# Substitutions in a minibinder against a Sulfuriferula DUF3301 protein

The target is a DUF3301 domain-containing protein from Sulfuriferula.

Target sequence: MEWGILAIVLVLAWFWLDSMKCNDIAVTAARRAAHLSGVQLLDDTVALDKIRLARDRDVGVGLRRIYRFEFSDTGDNRRGGVVVLHNAKVETVNLGNVWAVTPTTVD

Starting binder sequence: PPNPPPGYAKANEEARLNGPPNAHYQQLEMGKIIIKITKIAIKYLEEKNKKDPSKETELIIKILKIILKIMEKPNAALA

Computed backbone of the complex, before any changes:
Amino acid sequence: MEWGILAIVLVLAWFWLDSMKCNDIAVTAARRAAHLSGVQLLDDTVALDKIRLARDRDVGVGLRRIYRFEFSDTGDNRRGGVVVLHNAKVETVNLGNVWAVTPTTVD
Amino acid sequence: PPNPPPGYAKANEEARLNGPPNAHYQQLEMGKIIIKITKIAIKYLEEKNKKDPSKETELIIKILKIILKIMEKPNAALA
């Protein structure tokens, strides 16, 4: 009985520390992607949207964290992007323009 | 770094004020909850150990206190 309490706290502590690491990784990835794409990341907009337990054939079971962020390409708009992490590794960074031709970043 | 576009400061402030809580805020709130849960667990086990002393319960309490100290460290939290 008491060992179950310890196990729960250990899992919570690990989850919290892993989330801290993932948050930093997600912010860095979003900032890099925005910089390389010539758009501006809106500060403090990176937020955890979803956590899912995901099974991958090669990696096995892990936590998939989906982060949303917002950026501006003209300075007057807000556009959404997504960072997907799997086990604290960047899997995908998407600026939300899969089908659209990205406009040239001007004025 | 290049200069931000003319409206960036306004858009950035609007996103900060009107958007959902960011990841750093979410992390801080989650940490507070987990620390509180850990403290409650320690108190529960200490009360149980007073009624029915056990070496297993004492060991678990010691481990939980170590975990709590790690979680309360400033470098483990955002601050």

Every structure and binding effect described here is predicted by computation, and none has been measured.

## 1. N22P

N22P, in the binder loop before helix 2, gives a predicted gain. Proline keeps the asparagine's contact with target Asp44, while binder Pro20, Met71 and Pro74 newly reach target Ala47, Ala13 and Met20, respectively. Proline restricts the backbone, so a stiffer loop may seat the binder better. This variant becomes the parent sequence, the best design so far, on which trials are built and against which they are compared.

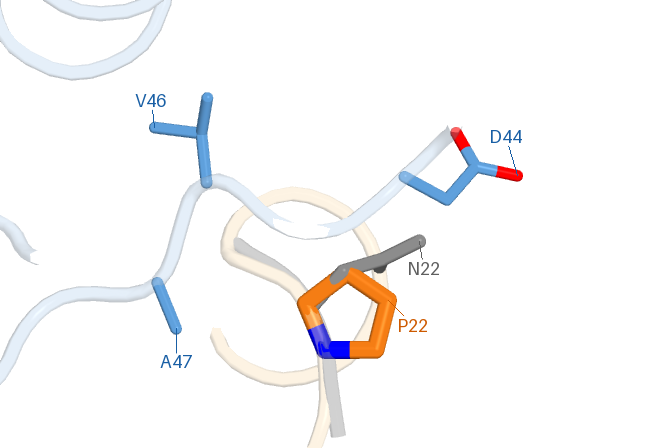
N22P near target Asp44, Val46 and Ala47, with the old side chain gray, the new one orange and target residues blue. Here and below, any dashes link polar atoms that lie close in one sampled model; the discussion ignores those that don't recur across predictions.

## 2. M71L

With M71L in binder helix 3, predicted binding is essentially unchanged. Leucine lies against target Ala13 and Trp16 just as methionine does, suggesting that either hydrophobic side chain suits this patch. The parent sequence keeps Met71.

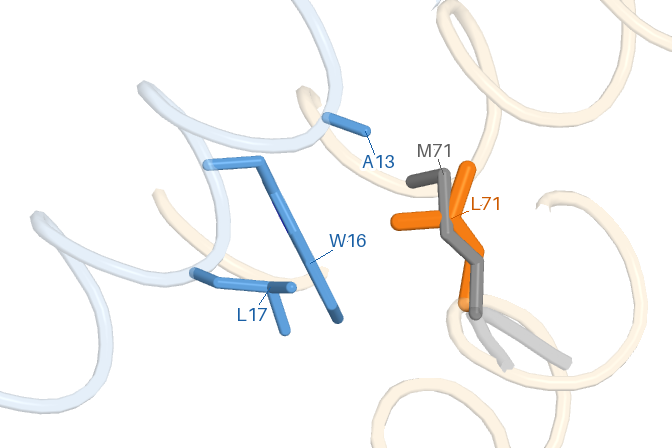
M71L beside target Ala13, Trp16 and Leu17.

## 3. I60R and I63N

Together, I60R and I63N in helix 3 reduce predicted binding. Binder Arg60 still meets target Glu2 and Trp3 but loses Leu6, which binder Asn63 continues to touch. Polar side chains probably cover this largely hydrophobic stretch of target helix less well than the isoleucines. Neither substitution is kept.

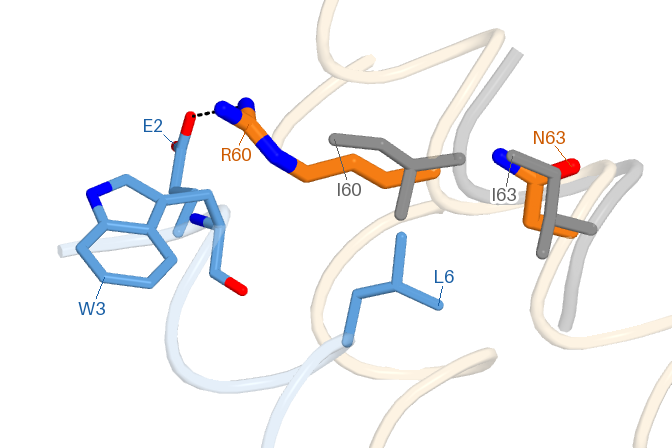
I60R and I63N with target Glu2, Trp3 and Leu6.

## 4. I60V and N75H

The helix 3 pair I60V and N75H produces a predicted loss. The shorter binder Val60 no longer reaches target Leu6, and binder His75 gives up the asparagine's contact with target Trp16. Thinner coverage of the target helix may outweigh a new hydrogen bond from binder Thr57 to target Glu2. The parent sequence stands.

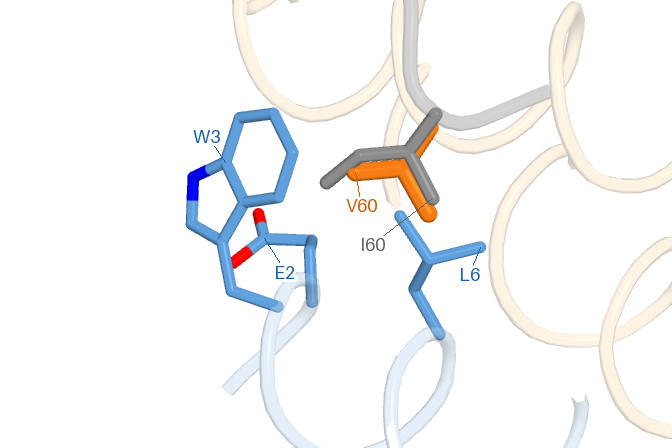
I60V with target Glu2, Trp3 and Leu6.

## 5. Y8F

Y8F, in helix 1, reduces predicted binding and is discarded. The ring still rests against target Gln40 and Leu42, but the hydrogen bond to the backbone of target Leu41 disappears. Because only the hydroxyl is removed, that bond is the likeliest explanation, although some helix 3 contacts also lapse.

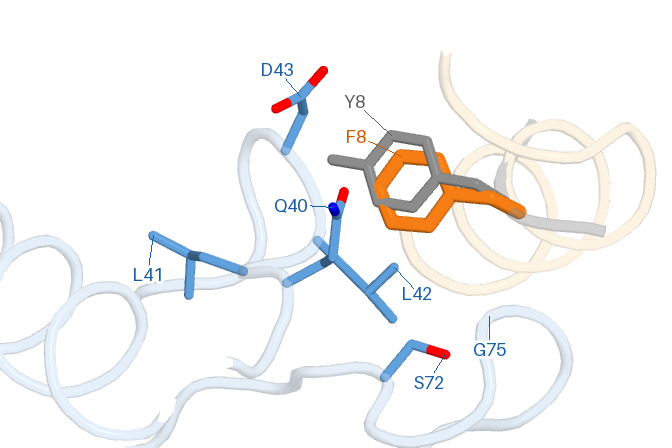
Y8F among target Gln40, Leu41, Leu42, Asp43, Ser72 and Gly75.

## 6. M30W and I63Y

Combining M30W in helix 2 with I63Y in helix 3 leaves predicted binding about level. Binder Met30 contacts target Phe15 and Trp16, whereas tryptophan only grazes the latter. Binder Tyr63 stays on target Leu6, and binder Glu56 and Leu59 pick up target Trp3. These changes may offset one another, and the pair is not adopted.

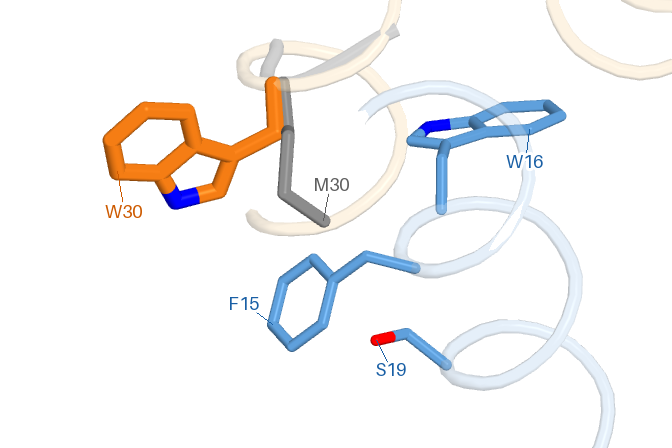
M30W near target Phe15, Trp16 and Ser19.

## 7. P5S and N12R

P5S in the binder's N-terminal loop and N12R in helix 1 bring a predicted gain. Where proline simply touches target Gly75, serine hydrogen-bonds to its backbone and to target Gln40. Binder Arg12 gives up contact with target Leu42 and a bond to the Asp43 side chain, but keeps the bond to that residue's backbone and adds a salt bridge with target Asp44. Either substitution could help on this polar, acidic loop surface, and both enter the parent sequence.

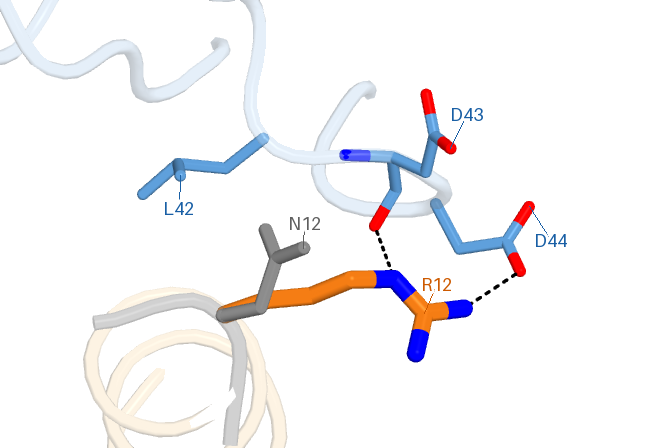
N12R beside target Leu42, Asp43 and Asp44.

## 8. R16Y and P22F

R16Y in helix 1 and P22F in the following loop cause a large predicted loss. Binder Arg16 forms a salt bridge with target Asp44, while tyrosine finds no lasting contact. Binder Phe22 touches target Asp44 and Thr45 but lacks proline's backbone restraint. Lost charge pairing, a looser loop or both may be responsible, and the pair is dropped.

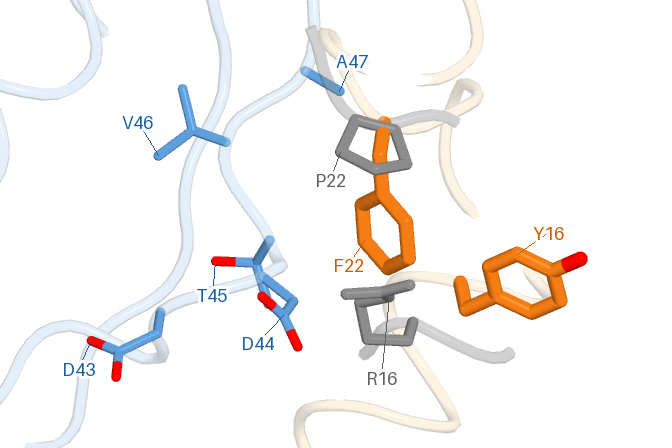
R16Y and P22F along target Asp43 to Ala47.

## 9. L45F and L64R

When L45F in helix 2 accompanies L64R in helix 3, predicted binding is reduced. Binder Phe45 keeps target Glu2 but loses Ile5, and binder Arg64 keeps target Leu6 but loses Val9. The leucines appear to fit this aliphatic face better than a rigid ring or a charged group, and both remain in the parent sequence.

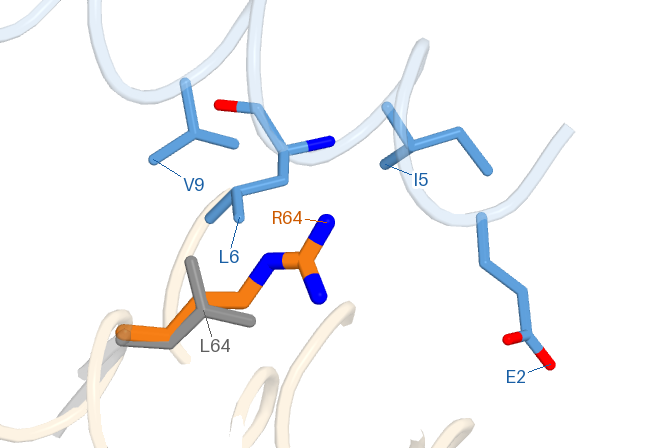
L64R with target Glu2, Ile5, Leu6 and Val9.

## 10. R12M and G31I

R12M in helix 1 with G31I in helix 2 sharply reduces predicted binding. Binder Met12 touches target Leu42 and Asp43 but forms neither arginine's hydrogen bond to Asp43 nor its salt bridge with Asp44. Binder Ile31 presses against target Trp16, which glycine only skims. The missing polar bonds are a plausible cause, though crowding at the tryptophan cannot be excluded. Neither substitution is retained.

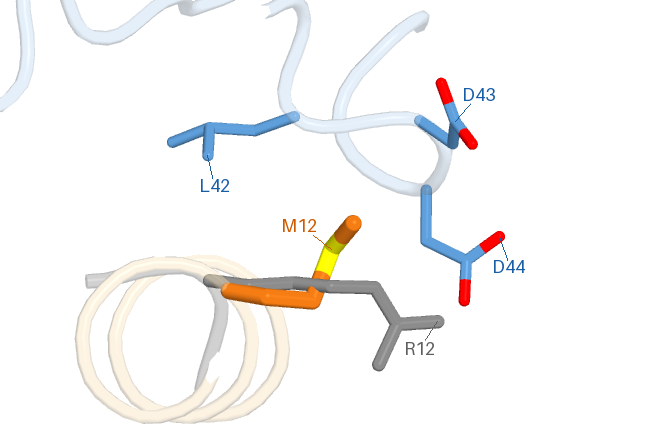
R12M beside target Leu42, Asp43 and Asp44.

## 11. S5P and P74I

The loop reversion S5P, paired with P74I in helix 3, yields a predicted loss and leaves the parent sequence as it is. Binder Pro5 lacks serine's hydrogen bonds to target Gln40 and Gly75, while binder Ile74 meets target Trp16 and Met20 as its predecessor does. Proline has no hydroxyl or backbone NH to donate, which may explain the result.

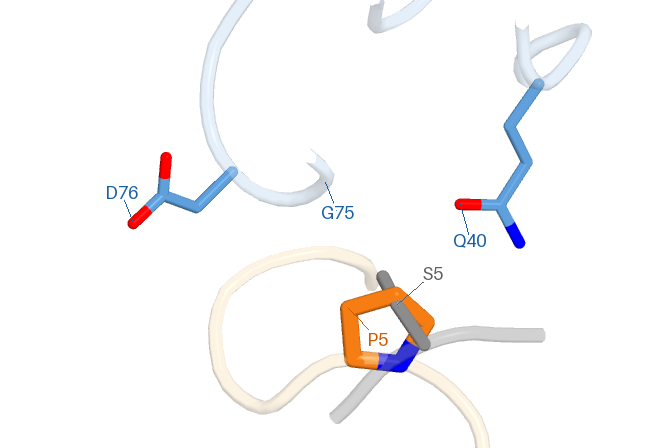
S5P near target Gln40, Gly75 and Asp76.

## 12. R12Q and H24K

With R12Q in helix 1 and H24K in helix 2, predicted binding is reduced. Binder Gln12 preserves the hydrogen bond to the target Asp43 backbone but, being neutral, loses the Asp44 salt bridge. Binder Lys24 does not maintain histidine's contact with that same Asp44. Positive charge therefore seems useful only where it reaches the carboxylate. Both substitutions are set aside.

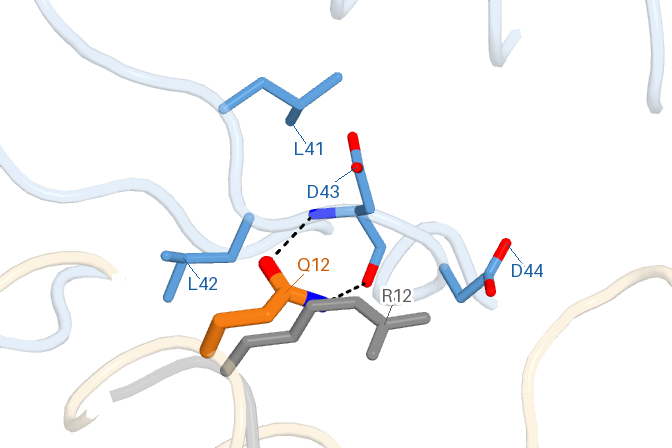
R12Q along target Leu41 to Asp44.

## 13. Y8L and Q27M

Y8L in helix 1 and Q27M in helix 2 lead to a large predicted loss and are not kept. Binder Leu8 retains only a backbone bond to target Gly75, abandoning tyrosine's contacts along target Gln40 to Asp43. Binder Met27 still lies against target Ser19 and Met20 but lacks glutamine's hydrogen bonds to target Asn23 and the Trp16 backbone. Both remove polar anchors, so either could contribute.

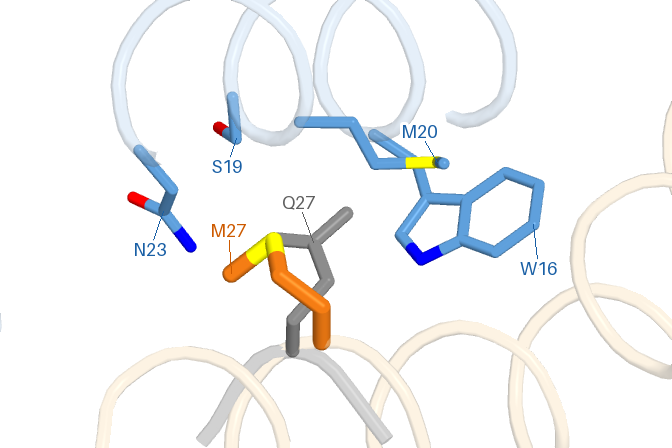
Q27M among target Trp16, Ser19, Met20 and Asn23.

## 14. E14K and N75M

E14K in helix 1 plus N75M in helix 3 results in a predicted loss. The direct contacts do not explain it: binder residue 14 still brushes target Arg78, and binder residue 75 still meets target Trp16. Repulsion between lysine and Arg78 is possible, and binder Ser5 also loses its hold on target Gly75. The parent sequence is retained.

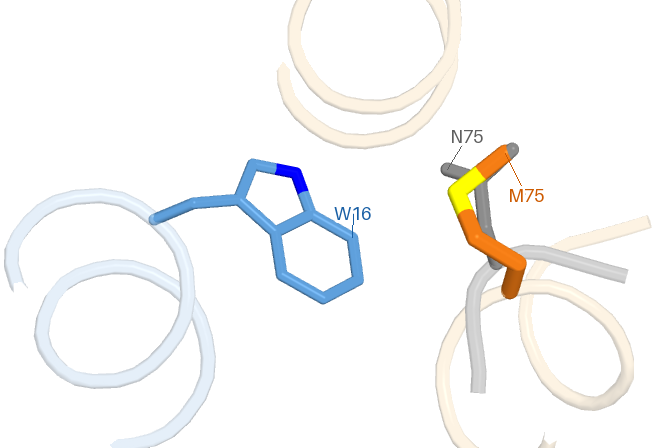
N75M beside target Trp16.

## 15. R16N and Q26Y

After R16N in helix 1 and Q26Y in helix 2, predicted binding is greatly reduced. Binder Asn16 forfeits the salt bridge with target Asp44, and binder Tyr26 touches target Leu48 without glutamine's hydrogen bond to that strand's backbone. As in trial 8, the result is consistent with a role for binder Arg16 but does not isolate it. The pair is rejected.

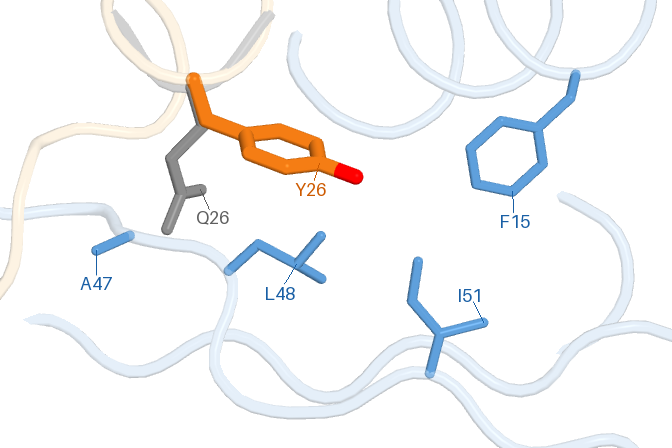
Q26Y near target Phe15, Ala47, Leu48 and Ile51.

## 16. A11L and P74I

A11L in helix 1 and P74I in helix 3 give a large predicted gain. Binder Ala11 touches only target Leu42, whereas leucine also reaches target Asp76, Asn77 and Arg78, spanning neighbouring loops. Binder Ile74 keeps the existing contacts with target Trp16 and Met20. Better filling of the space between the loops is a reasonable explanation, although neither substitution is tested alone. Both join the parent sequence.

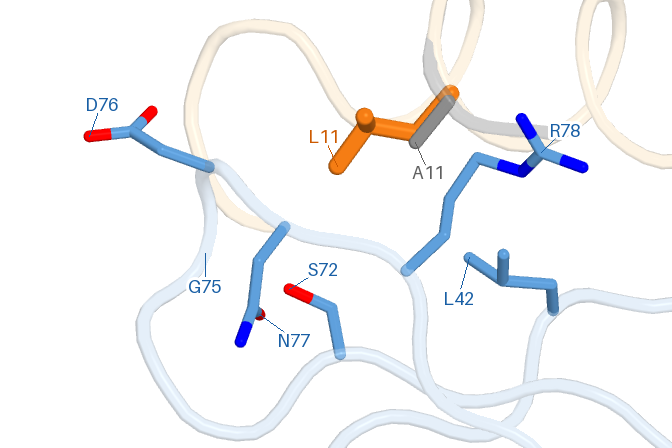
A11L among target Leu42, Ser72 and Gly75 to Arg78.

## 17. S5P and P22S

The loop substitutions S5P and P22S strongly reduce predicted binding and are discarded. Binder Pro5 touches target Gln40 and Gly75 without serine's hydrogen bonds to Gln40. Binder Ser22 contacts target Asp44 more firmly than proline does, while binder Leu11 slips off target Leu42. Any advantage of binder Pro22 thus probably lies in shaping the loop.

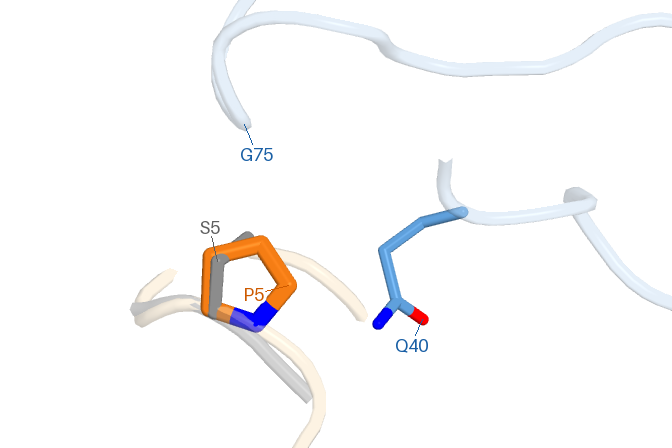
S5P with target Gln40 and Gly75.

## 18. Y8F and K48H

Pairing Y8F in helix 1 with K48H in helix 2 produces a large predicted loss. Binder Phe8 gains contacts with target Gln40, Ser72 and Gly75 but loses the hydrogen bonds to target Leu41 and Asp43. Binder His48 replaces lysine's salt bridge to target Glu2 with a hydrogen bond. Trial 5 suggests that the missing hydroxyl contributes, and weaker charge pairing may add to it. Neither substitution is adopted.

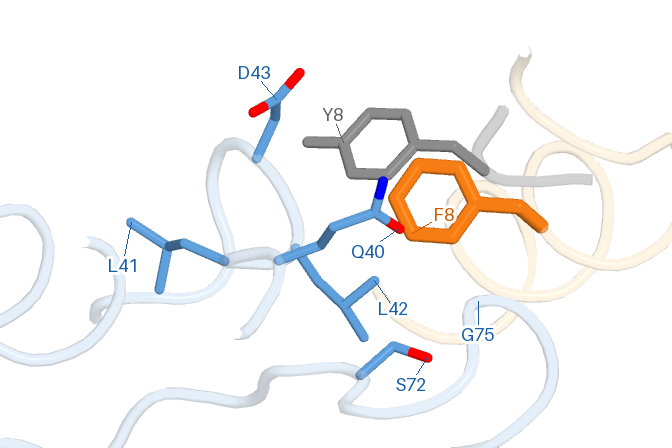
Y8F with target Gln40 to Asp43, Ser72 and Gly75.

## 19. S5P and N18Q

S5P in the N-terminal loop with N18Q in helix 1 reduces predicted binding, so the parent sequence stands. Binder Gln18 hydrogen-bonds to target Arg78, which asparagine scarcely reaches, but binder Pro5 again lacks the bonds to target Gln40. Every pairing that restores this proline gives a predicted loss, which supports serine here without isolating its effect.

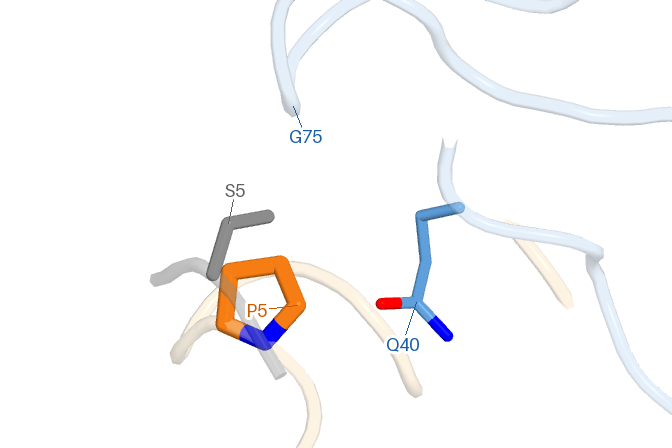
S5P beside target Gln40 and Gly75.

## The resulting design and what the target favors

The best design comes from trial 16. It carries P5S, A11L, N12R, N22P and P74I, has a confidently modelled interface, and shows a large predicted gain over the start.

Final binder sequence: PPNPSPGYAKLREEARLNGPPPAHYQQLEMGKIIIKITKIAIKYLEEKNKKDPSKETELIIKILKIILKIMEKINAALA

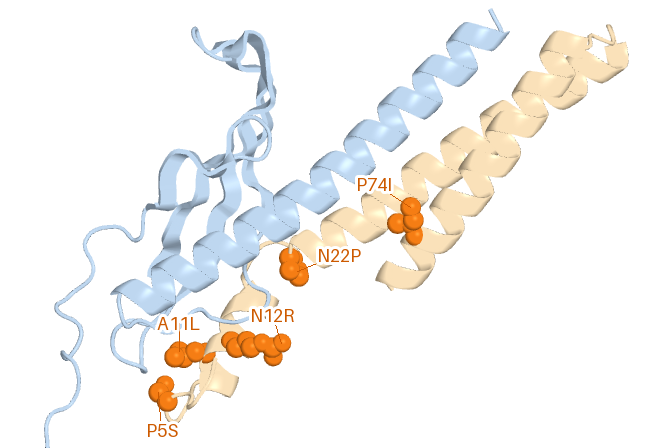
The final complex, with the target pale blue, the binder pale orange and side chains that differ from the start as orange spheres.

At the target's loops, the predictions favor well-placed hydrogen bonds and positive charge. Binder Ser5 bonds to target Gln40, binder Tyr8 to target Leu41 and Asp43, and binder Arg12 and Arg16 pair with target Asp44. Leucine at binder position 11 bridges the loops, and proline at 22 probably steadies the approach to helix 2.

Along the target helix, they favor hydrophobic side chains, with leucine or isoleucine at binder positions 45, 60, 63 and 64, and either methionine or leucine at 71. Tyrosine at 63 appears tolerated alongside M30W. Polar anchors flank this surface: binder Gln26 on the target Leu48 backbone, binder Gln27 on target Trp16 and Asn23, and binder Lys48 on target Glu2.

The predictions disfavor removing the binder's Tyr8 hydroxyl, neutralizing its Arg12 or Arg16, restoring its Pro5, or placing strongly polar groups against target Leu6 and Val9. Extra surface contact generally does not make up for lost hydrogen bonds or salt bridges. Only the conclusions for binder positions 8, 22 and 71 rest on single substitutions; the others are inferred from pairs.